Side-chain requirements for a nanobody against an SgcJ/EcaC family oxidoreductase

The site on this SgcJ/EcaC family oxidoreductase from Myxococcia poses a mixed chemical problem. Nonpolar side chains lie among charged groups and exposed backbone, so a binder must cover greasy surface without leaving polar atoms unpartnered. All structures and binding outcomes here are model predictions, not experimental results.

Target sequence, possibly a single domain: MTNEAKDLKAIERLREADVAASKAYDAEGLAALFTDDAVALGPGQPPVRGIAAIRAGLRRMVASLDIEVLDYKETFEETLLFGDTAVEWGRIEGTERPRGGVEVSTSRVHVMRVLRRLPDGSWRIHRTIYAPAAAQEDR

Starting nanobody: QVQLVESGGGLVQPGRSLRLSCAASGYSLRFNTLAWYRQAPGKQRELVASIDSFVMTKYADSVKGRFTISRDNGKNTVYLQMNSLKPEDTAVYYCNVRYLDYWGQGTQVTVSS

In silico complex, binder last:
């Protein structure tokens, strides 16, 4: 297996861990996917700097959820490797229902992120930015 | 179809409170920054409060300490608790998904002196 193929496989495991933790509302599992000095950027908000602030935000987010997740998907259109750094972009889409309810809603954001390889060969999210995406698909 | 529907507006005396609600259908608000804007007659629409998916909030200086934005993702709803209302808070209040063209029709808030 080439060095690039090993790195792409490790990045795929990061994505799988992200999806699993997101579906499970596992704030600690999500936080573990970030570097200690990670920065998260959202629309119209100050940067969230460092793992302590990111963990706190993730805990608040999962504590606010009273929904049934029917589907959660990350689709990365492109992943570019530059040694121990990767840049990827795509979208995150979810399908949810209020607990005990019937009306299904979808959610959609565009995402771009910078990933870093750690000394043990695993990969983490170093920088992430997300932007709102309309419900209708792009052409 | 994506709809945002505001409710909870009305006529109140100064010093009283109102709670506005904005319920979304056809679109899950979970990943979005949600905002309340207001527009008084003859004025430009202004941002009142916003709340992101990490539940971090921002407020206009004129409403800090009096208004609280919150979200309930399970009900796909954003709220604005408005305490200590003043005549200058009189406006039509709109909810919005920030940076998307999803707006409600607005709810009137009138604070009589």
């Amino acid at each position: 297996m080439t060095n690039e193929a090993k790195d792409l496989k490790a990045i795929e495991r990061l994505r799988e861990a992200d999806v699993a933790a997101s579906k499970a509302y596992d704030a600690e599992g999500l936080a573990a996917l970030f570097t200690d000095d990670a920065v998260a950027l959202g629309p119209g908000q100050p940067p969230v700097r460092g793992i302590a602030a990111i963990r706190a935000g993730l805990r608040r987010m999962v504590a606010s959820l009273d929904i049934e997740v029917l589907d959660y998907k990350e689709t990365f259109e492109e992943t570019l490797l530059f040694g121990d750094t990767a840049v990827e972009w795509g979208r995150i889409e979810g399908t949810e229902r209020p607990r005990g309810g019937v009306e299904v809603s979808t959610s959609r954001v565009h995402v771009m992120r910078v990933l870093r390889r750690l000394p043990d060969g695993s990969w983490r999210i170093h920088r992430t930015i997300y932007a709102p995406a309309a419900a209708q698909e792009d052409r | 179809q994506v709809q945002l529907v505001e409710s909870g507006g009305g006529l109140v005396q100064p010093g009283r409170s109102l709670r506005l609600s904005c319920a979304a259908s056809g679109y899950s608000l979970r990943f979005n920054t949600l905002a309340w804007y207001r527009q008084a007659p003859g004025k430009q629409r202004e941002l009142v409060a916003s709340i992101d998916s990490f539940v971090m909030t921002k407020y206009a200086d004129s409403v800090k300490g009096r208004f609280t934005i919150s979200r309930d993702n399970g009900k796909n709803t954003v709220y604005l608790q408005m305490n200590s209302l003043k005549p200058e808070d009189t406006a039509v209040y709109y909810c919005n998904v920030r940076y998307l063209d999803y707006w409600g029709q607005g709810t009137q808030v009138t604070v009589s002196s």

Numbering is sequential along each chain and follows no antibody scheme. Substituted residues belong to the binder, and their contact partners to the target. Each trial modifies the current lead, initially the starting nanobody, and is compared with it.

Trial 1. Thr33Ser + Phe54Leu + Leu100Ser alters all three binding loops (CDRs). Thr33 hydrogen-bonds to the Pro43 backbone, Phe54 rests against Val48, Gly57 and Leu58, and Leu100 covers Pro132 to Ala134. The combination is predicted to weaken binding. No reliable pose emerges; lost nonpolar surface is a plausible cause, but no single substitution can be blamed.

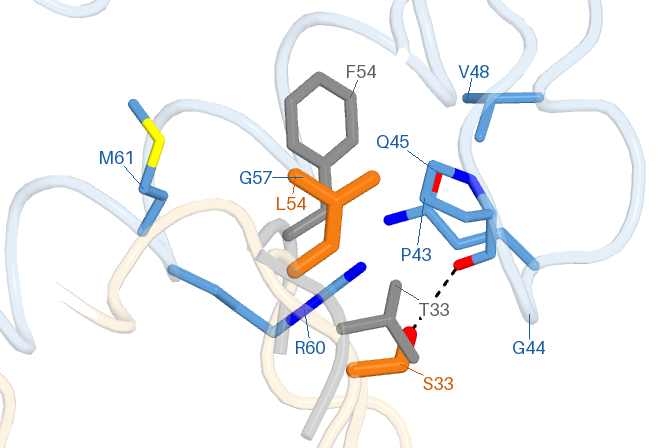
Phe54Leu and Thr33Ser near target Pro43, Val48 and Gly57, with old side chains gray, new ones orange and target residues blue. In every panel, a dashed line is a polar contact in that particular model; some don't hold up in repeat predictions, and the text doesn't count them.

Trial 2. Tyr102Asn replaces a CDR3 residue that hydrogen-bonds to the Ala135 backbone. Predicted binding is essentially unchanged, and the current lead stays. Asn102 finds no lasting partner, while binder Gly26 gains hydrogen bonds to Thr106. The tyrosine contact appears dispensable here, or its loss is offset.

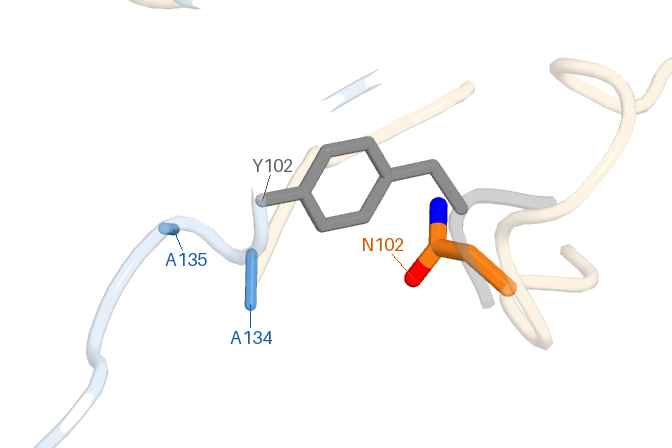
Tyr102Asn beside target Ala134 and Ala135.

Trial 3. Ser28Ala + Lys58Asn + Arg98Gln changes a CDR1 serine that hydrogen-bonds to Glu96 and pairs with the Thr106 backbone, a CDR2 lysine bonded to the Gly44 backbone, and a CDR3 arginine grazing Pro132. The variant comes out far ahead in the prediction and becomes the current lead. Ala28 packs against Glu96 and Ser105 and retains the backbone pairing, which binder Gly26 extends. Asn58 and Gln98 make little contact. Closer strand pairing or reduced positive charge may help, but the contributions cannot be separated.

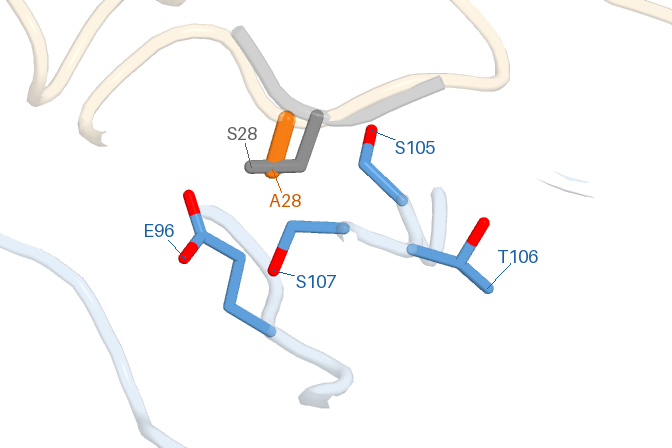
Ser28Ala with target Glu96 and Ser105 to Ser107.

Trial 4. Tyr27Asp removes a CDR1 ring that lies against Ser107 and Ala135 and hydrogen-bonds to the Arg108 and Ala133 backbones. This is predicted to weaken binding sharply. Asp27 only brushes the target, and binder Gly26 loses its backbone pairing. A short carboxylate probably cannot span this gap or donate the hydroxyl's hydrogen bond.

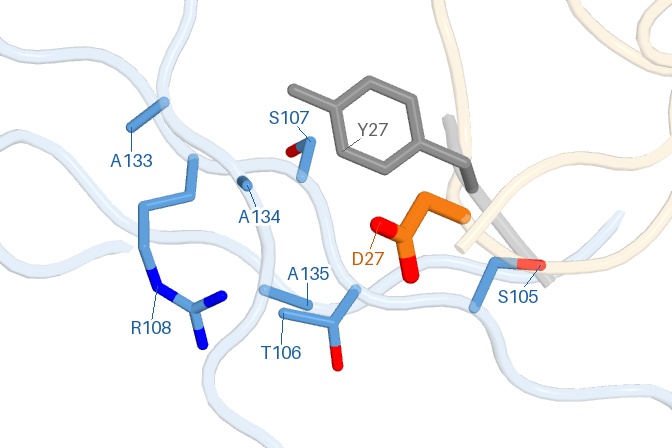
Tyr27Asp between target Ser105 to Arg108 and Ala133 to Ala135.

Trial 5. Leu100Val shortens a CDR3 side chain resting on Pro132 and Ala133. The change is predicted to strengthen binding and is carried forward in the current lead. Val100 covers Ala133 and Ala134. Binder Tyr27 trades its Ser107 and Arg108 contacts for Ala134, while binder Phe31 reaches Val109 and binder Asn32 reaches Pro132. The compact side chain may let its neighbors settle against this nonpolar stretch.

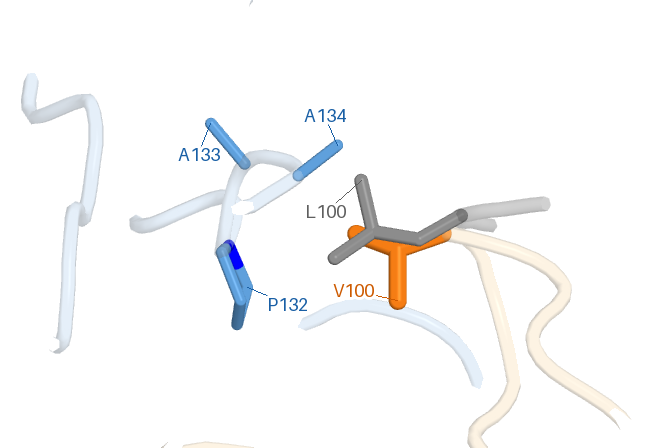
Leu100Val against target Pro132 to Ala134.

Trial 6. Arg30Lys + Ser53Thr + Phe54Asn affects CDR1 and CDR2. Arg30 packs against Ile67 and forms a salt bridge with Glu96, Ser53 hydrogen-bonds to Tyr130, and Phe54 occupies a patch formed by Val48, Gly57, Leu58 and Met61. The prediction puts the variant far behind. Lys30 keeps the salt bridge but loses the packing, and Thr53 and Asn54 contact Gln45 instead of their former partners. Vacating the nonpolar patch probably contributes.

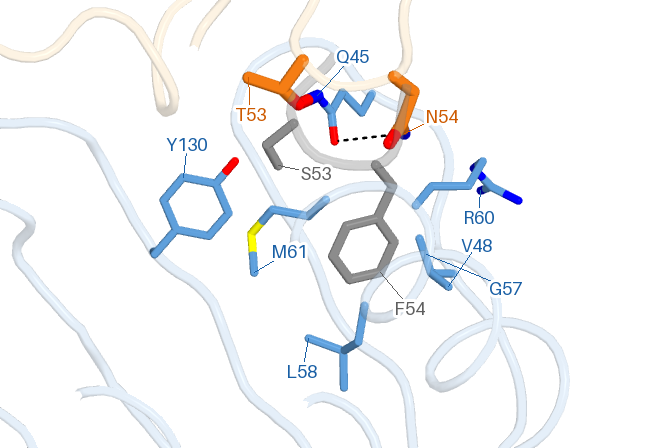
Phe54Asn and Ser53Thr near target Gln45, Leu58, Met61 and Tyr130.

Trial 7. Phe54Lys changes only the ring on that patch, at a position whose backbone also hydrogen-bonds to Arg60. Predicted binding weakens greatly, and the model yields no dependable pose. A positive charge is probably ill suited to a greasy surface bordered by arginine.

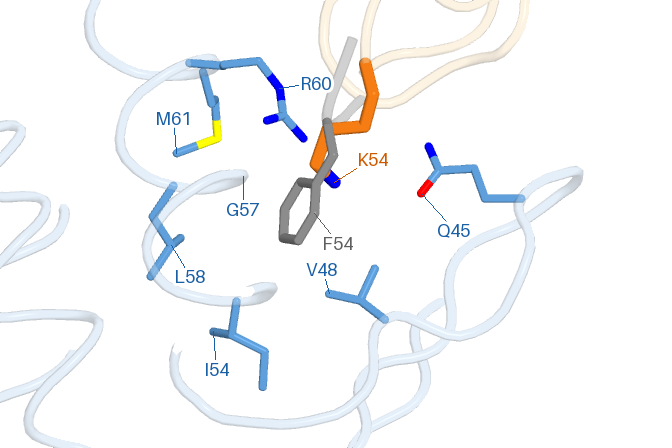
Phe54Lys with target Val48, Leu58, Arg60 and Met61.

Trial 8. Phe31Val + Ser53Asn + Phe54Tyr alters the ring against Ser107 and Val109, the serine bonded to Tyr130 and the ring on the Leu58 patch. This variant comes out well behind in the prediction, with its placement uncertain. Valine offers less surface and tyrosine brings a hydroxyl to a nonpolar site, but neither effect is isolated.

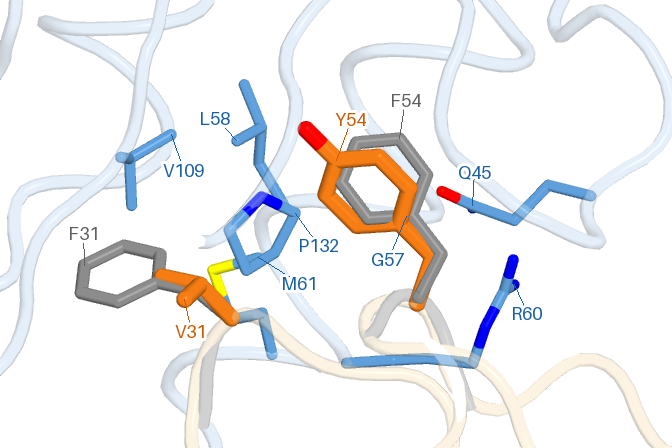
Phe54Tyr and Phe31Val, laid onto the earlier design's pose, near target Leu58, Met61 and Val109.

Trial 9. In Gly26Val + Ala28Met + Ser53Asn, the original glycine and alanine pair with the Thr106 backbone, the alanine also meets Glu96, and the serine bonds to Tyr130. A large weakening of binding is predicted. Asn53 preserves its hydrogen bond and Met28 packs against Glu96 and Ser107, but neither Val26 nor Met28 pairs with Thr106. Added bulk may hold CDR1 away from the strand.

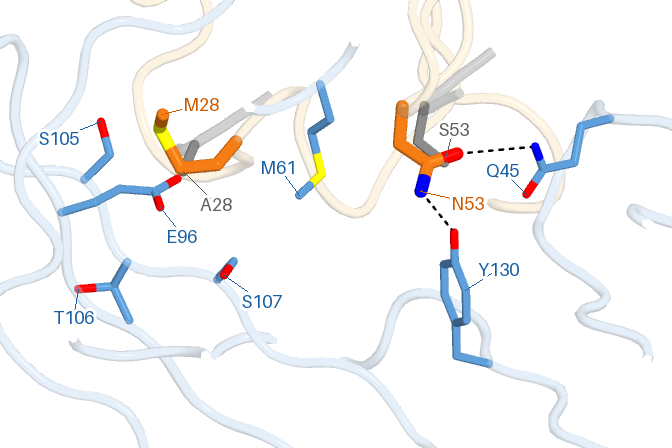
Ala28Met and Ser53Asn with target Glu96, Thr106, Ser107 and Tyr130.

Trial 10. Ala28Ser + Met56Leu + Val100Leu restores two starting residues and changes a CDR2 methionine that grazes Arg60. Ala28 contacts Glu96 and Thr106, and Val100 covers Ala133 and Ala134. In the prediction the variant falls far behind. Ser28 regains its hydrogen bond to Glu96, Leu56 stays peripheral and Leu100 returns to Pro132 and Ala133, while binder Gly26 loses its backbone pairing. The leucine at 100 probably explains some of the loss, given trial 5.

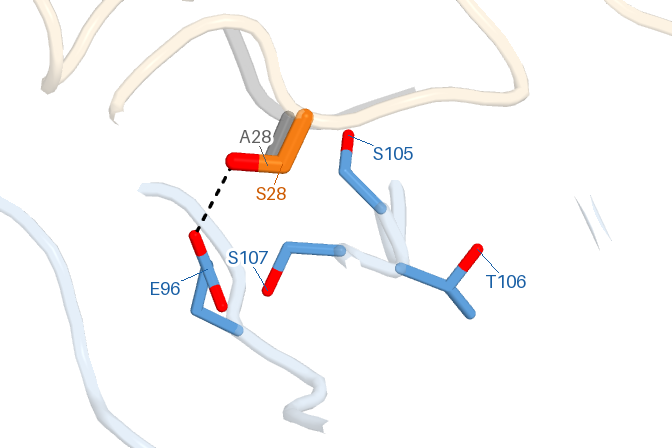
Ala28Ser beside target Glu96 and Ser105 to Ser107.

Trial 11. Ala28Ser + Met56Leu + Val100Ile revisits the same residues, which face Glu96, Arg60 and Ala133 to Ala134, respectively. It is predicted to weaken binding substantially. Ile100 retains valine's contacts, Leu56 packs against Arg60 and Ser28 bonds to Glu96, though binder Gly26 loses a hydrogen bond to Thr106. The contacts do not explain so large a drop; the substitutions shared with trial 10 are suspects.

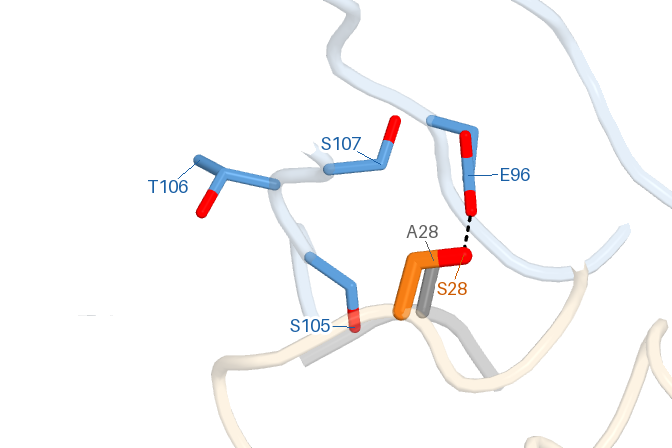
Ala28Ser facing target Glu96, Thr106 and Ser107.

Trial 12. Tyr27Gln replaces the residue that now bonds to the Ala133 backbone and lies across Ala134 and Ala135. The variant trails by a wide margin in the prediction. Gln27 keeps the hydrogen bond but loses the packing, as does binder Val100. The bond alone appears insufficient without the ring.

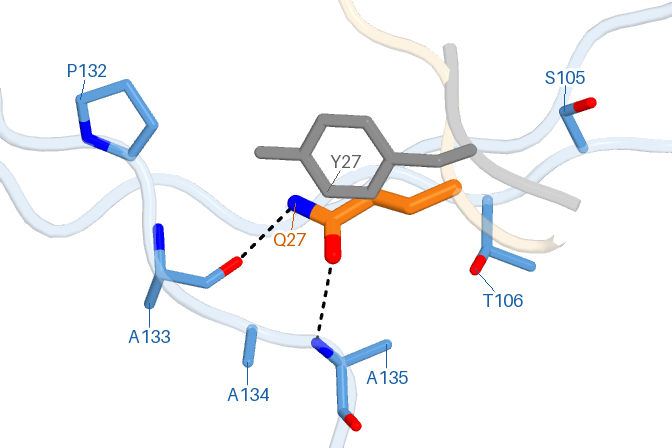
Tyr27Gln near target Pro132 to Ala135.

Trial 13. Tyr27His puts a smaller ring in place of the tyrosine spanning Ala133 to Ala135. Binding is predicted to be much weaker. His27 loses these contacts and only skims Ser105 and Thr106, suggesting that it lacks the necessary reach.

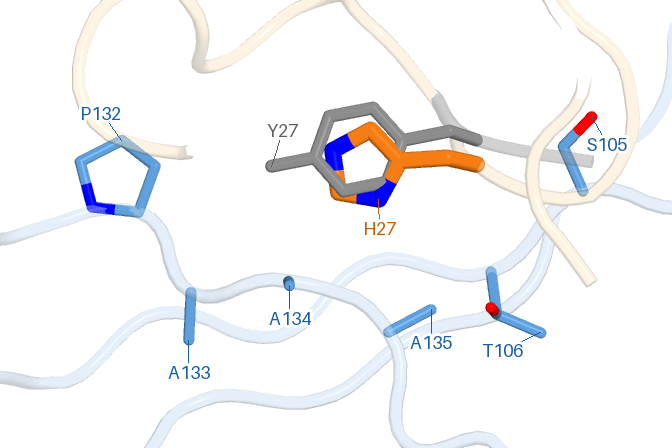
Tyr27His with target Ser105, Thr106 and Ala133 to Ala135.

Trial 14. Gly26Ser + Tyr27Phe + Ser53Ala changes residues hydrogen-bonded to Thr106, Ala133 and Tyr130, respectively. The set comes out far behind in the prediction. Ser26 maintains the backbone bonds, whereas Phe27 and Ala53 make only glancing contact. The missing hydroxyls are likely causes, in unknown proportion.

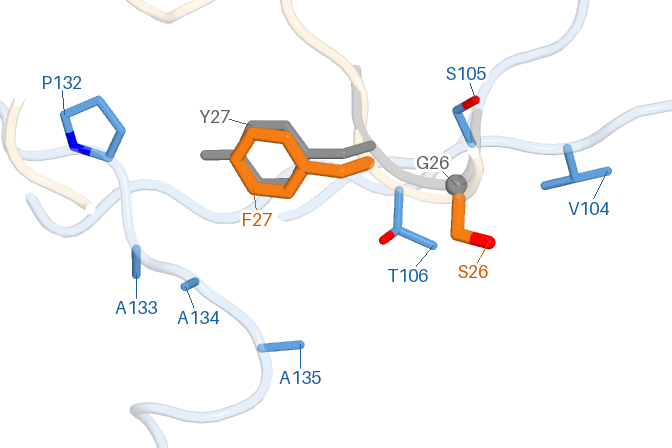
Tyr27Phe and Gly26Ser near target Thr106 and Ala133 to Ala135.

Trial 15. Phe54Val places a small hydrophobic residue where the ring covers Val48, Gly57, Leu58 and Met61. The predicted loss of binding is large. Val54 packs only against Gln45, and binder Val55 leaves Arg60. Nonpolar character without sufficient size seems inadequate.

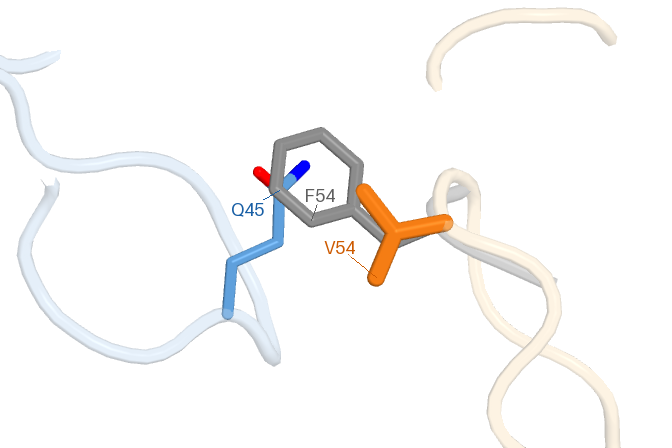
Phe54Val near target Gln45, with the old binder laid onto the new pose.

Trial 16. Phe54Gln exchanges the same ring on the Leu58 patch for a flexible amide. This is predicted to weaken binding severely. Gln54 retains only the Gly57 contact, probably because a narrow, polar side chain covers the patch poorly.

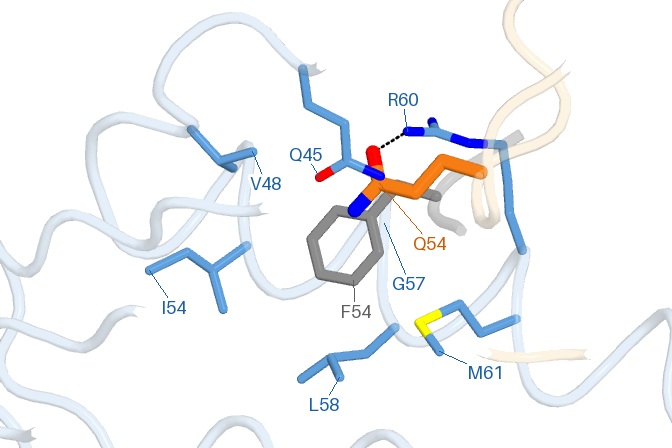
Phe54Gln with target Val48, Gly57, Leu58 and Met61.

Trial 17. Asp52Tyr enlarges a CDR2 residue lying against Gln45. The prediction leaves it far behind the current lead. Tyr52 touches Gly44 as well as Gln45, while binder Gly26 loses its backbone pairing. The local contacts offer no clear explanation, although the ring may shift the whole pose.

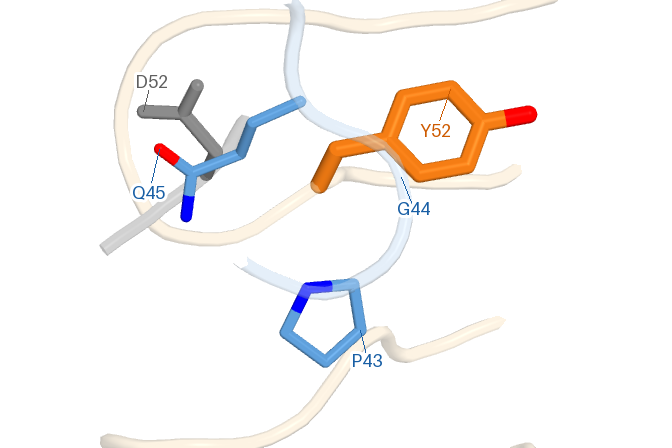
Asp52Tyr beside target Pro43 to Gln45.

Trial 18. Gly26Asp adds a charged side chain to the CDR1 residue whose backbone bonds to Thr106. Predicted binding drops steeply. The bonds disappear and Asp26 lies close to Glu103, so repulsion between the carboxylates is a likely cause.

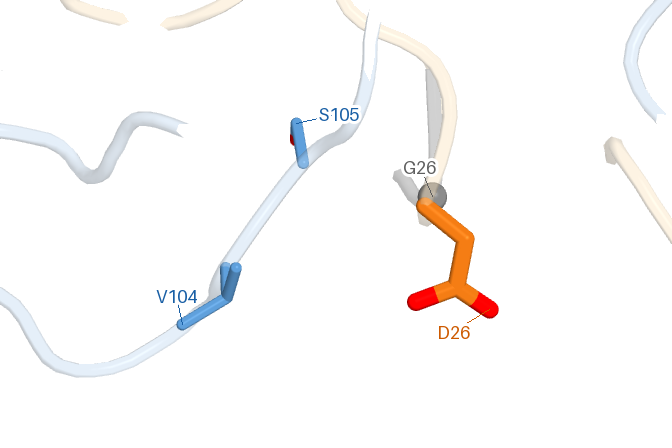
Gly26Asp near target Val104 and Ser105.

The best design overall is that of trial 5, carrying Ser28Ala + Lys58Asn + Arg98Gln + Leu100Val. It comes out far ahead of the start in the prediction, and its modelled interface is moderately confident.

Final sequence: QVQLVESGGGLVQPGRSLRLSCAASGYALRFNTLAWYRQAPGKQRELVASIDSFVMTNYADSVKGRFTISRDNGKNTVYLQMNSLKPEDTAVYYCNVQYVDYWGQGTQVTVSS

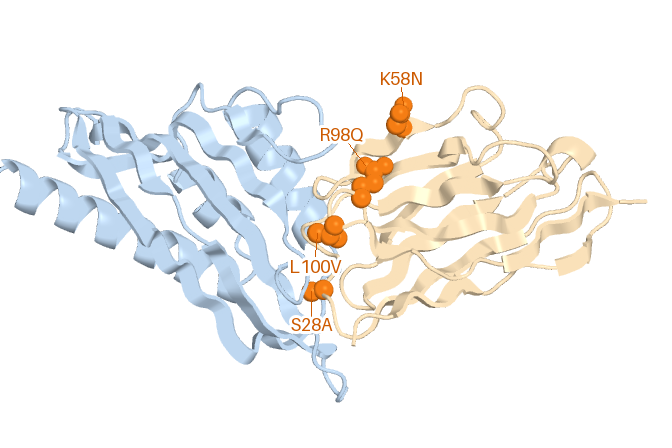
The final complex, with the target pale blue, the binder pale orange and side chains that differ from the start as orange spheres.

The predictions favor an interface built on two aromatic binder residues. Phe54 supplies a broad nonpolar ring for the target's Val48, Gly57, Leu58 and Met61. Tyr27 combines packing against Ala134 and Ala135 with a hydrogen bond to the Ala133 backbone. They also favor compact valine over leucine at binder position 100, and small residues at 26 and 28, where the backbone pairs with target Thr106, although alanine at 28 is never tested alone. Binder Arg30, Phe31 and Ser53 provide a salt bridge to Glu96, packing against Val109 and a hydrogen bond to Tyr130, with their individual importance unresolved. The changes to avoid, on these predictions, are smaller or charged side chains at binder positions 27 and 54, a bulky ring at 52, and a negative charge at 26 near the target's Glu103.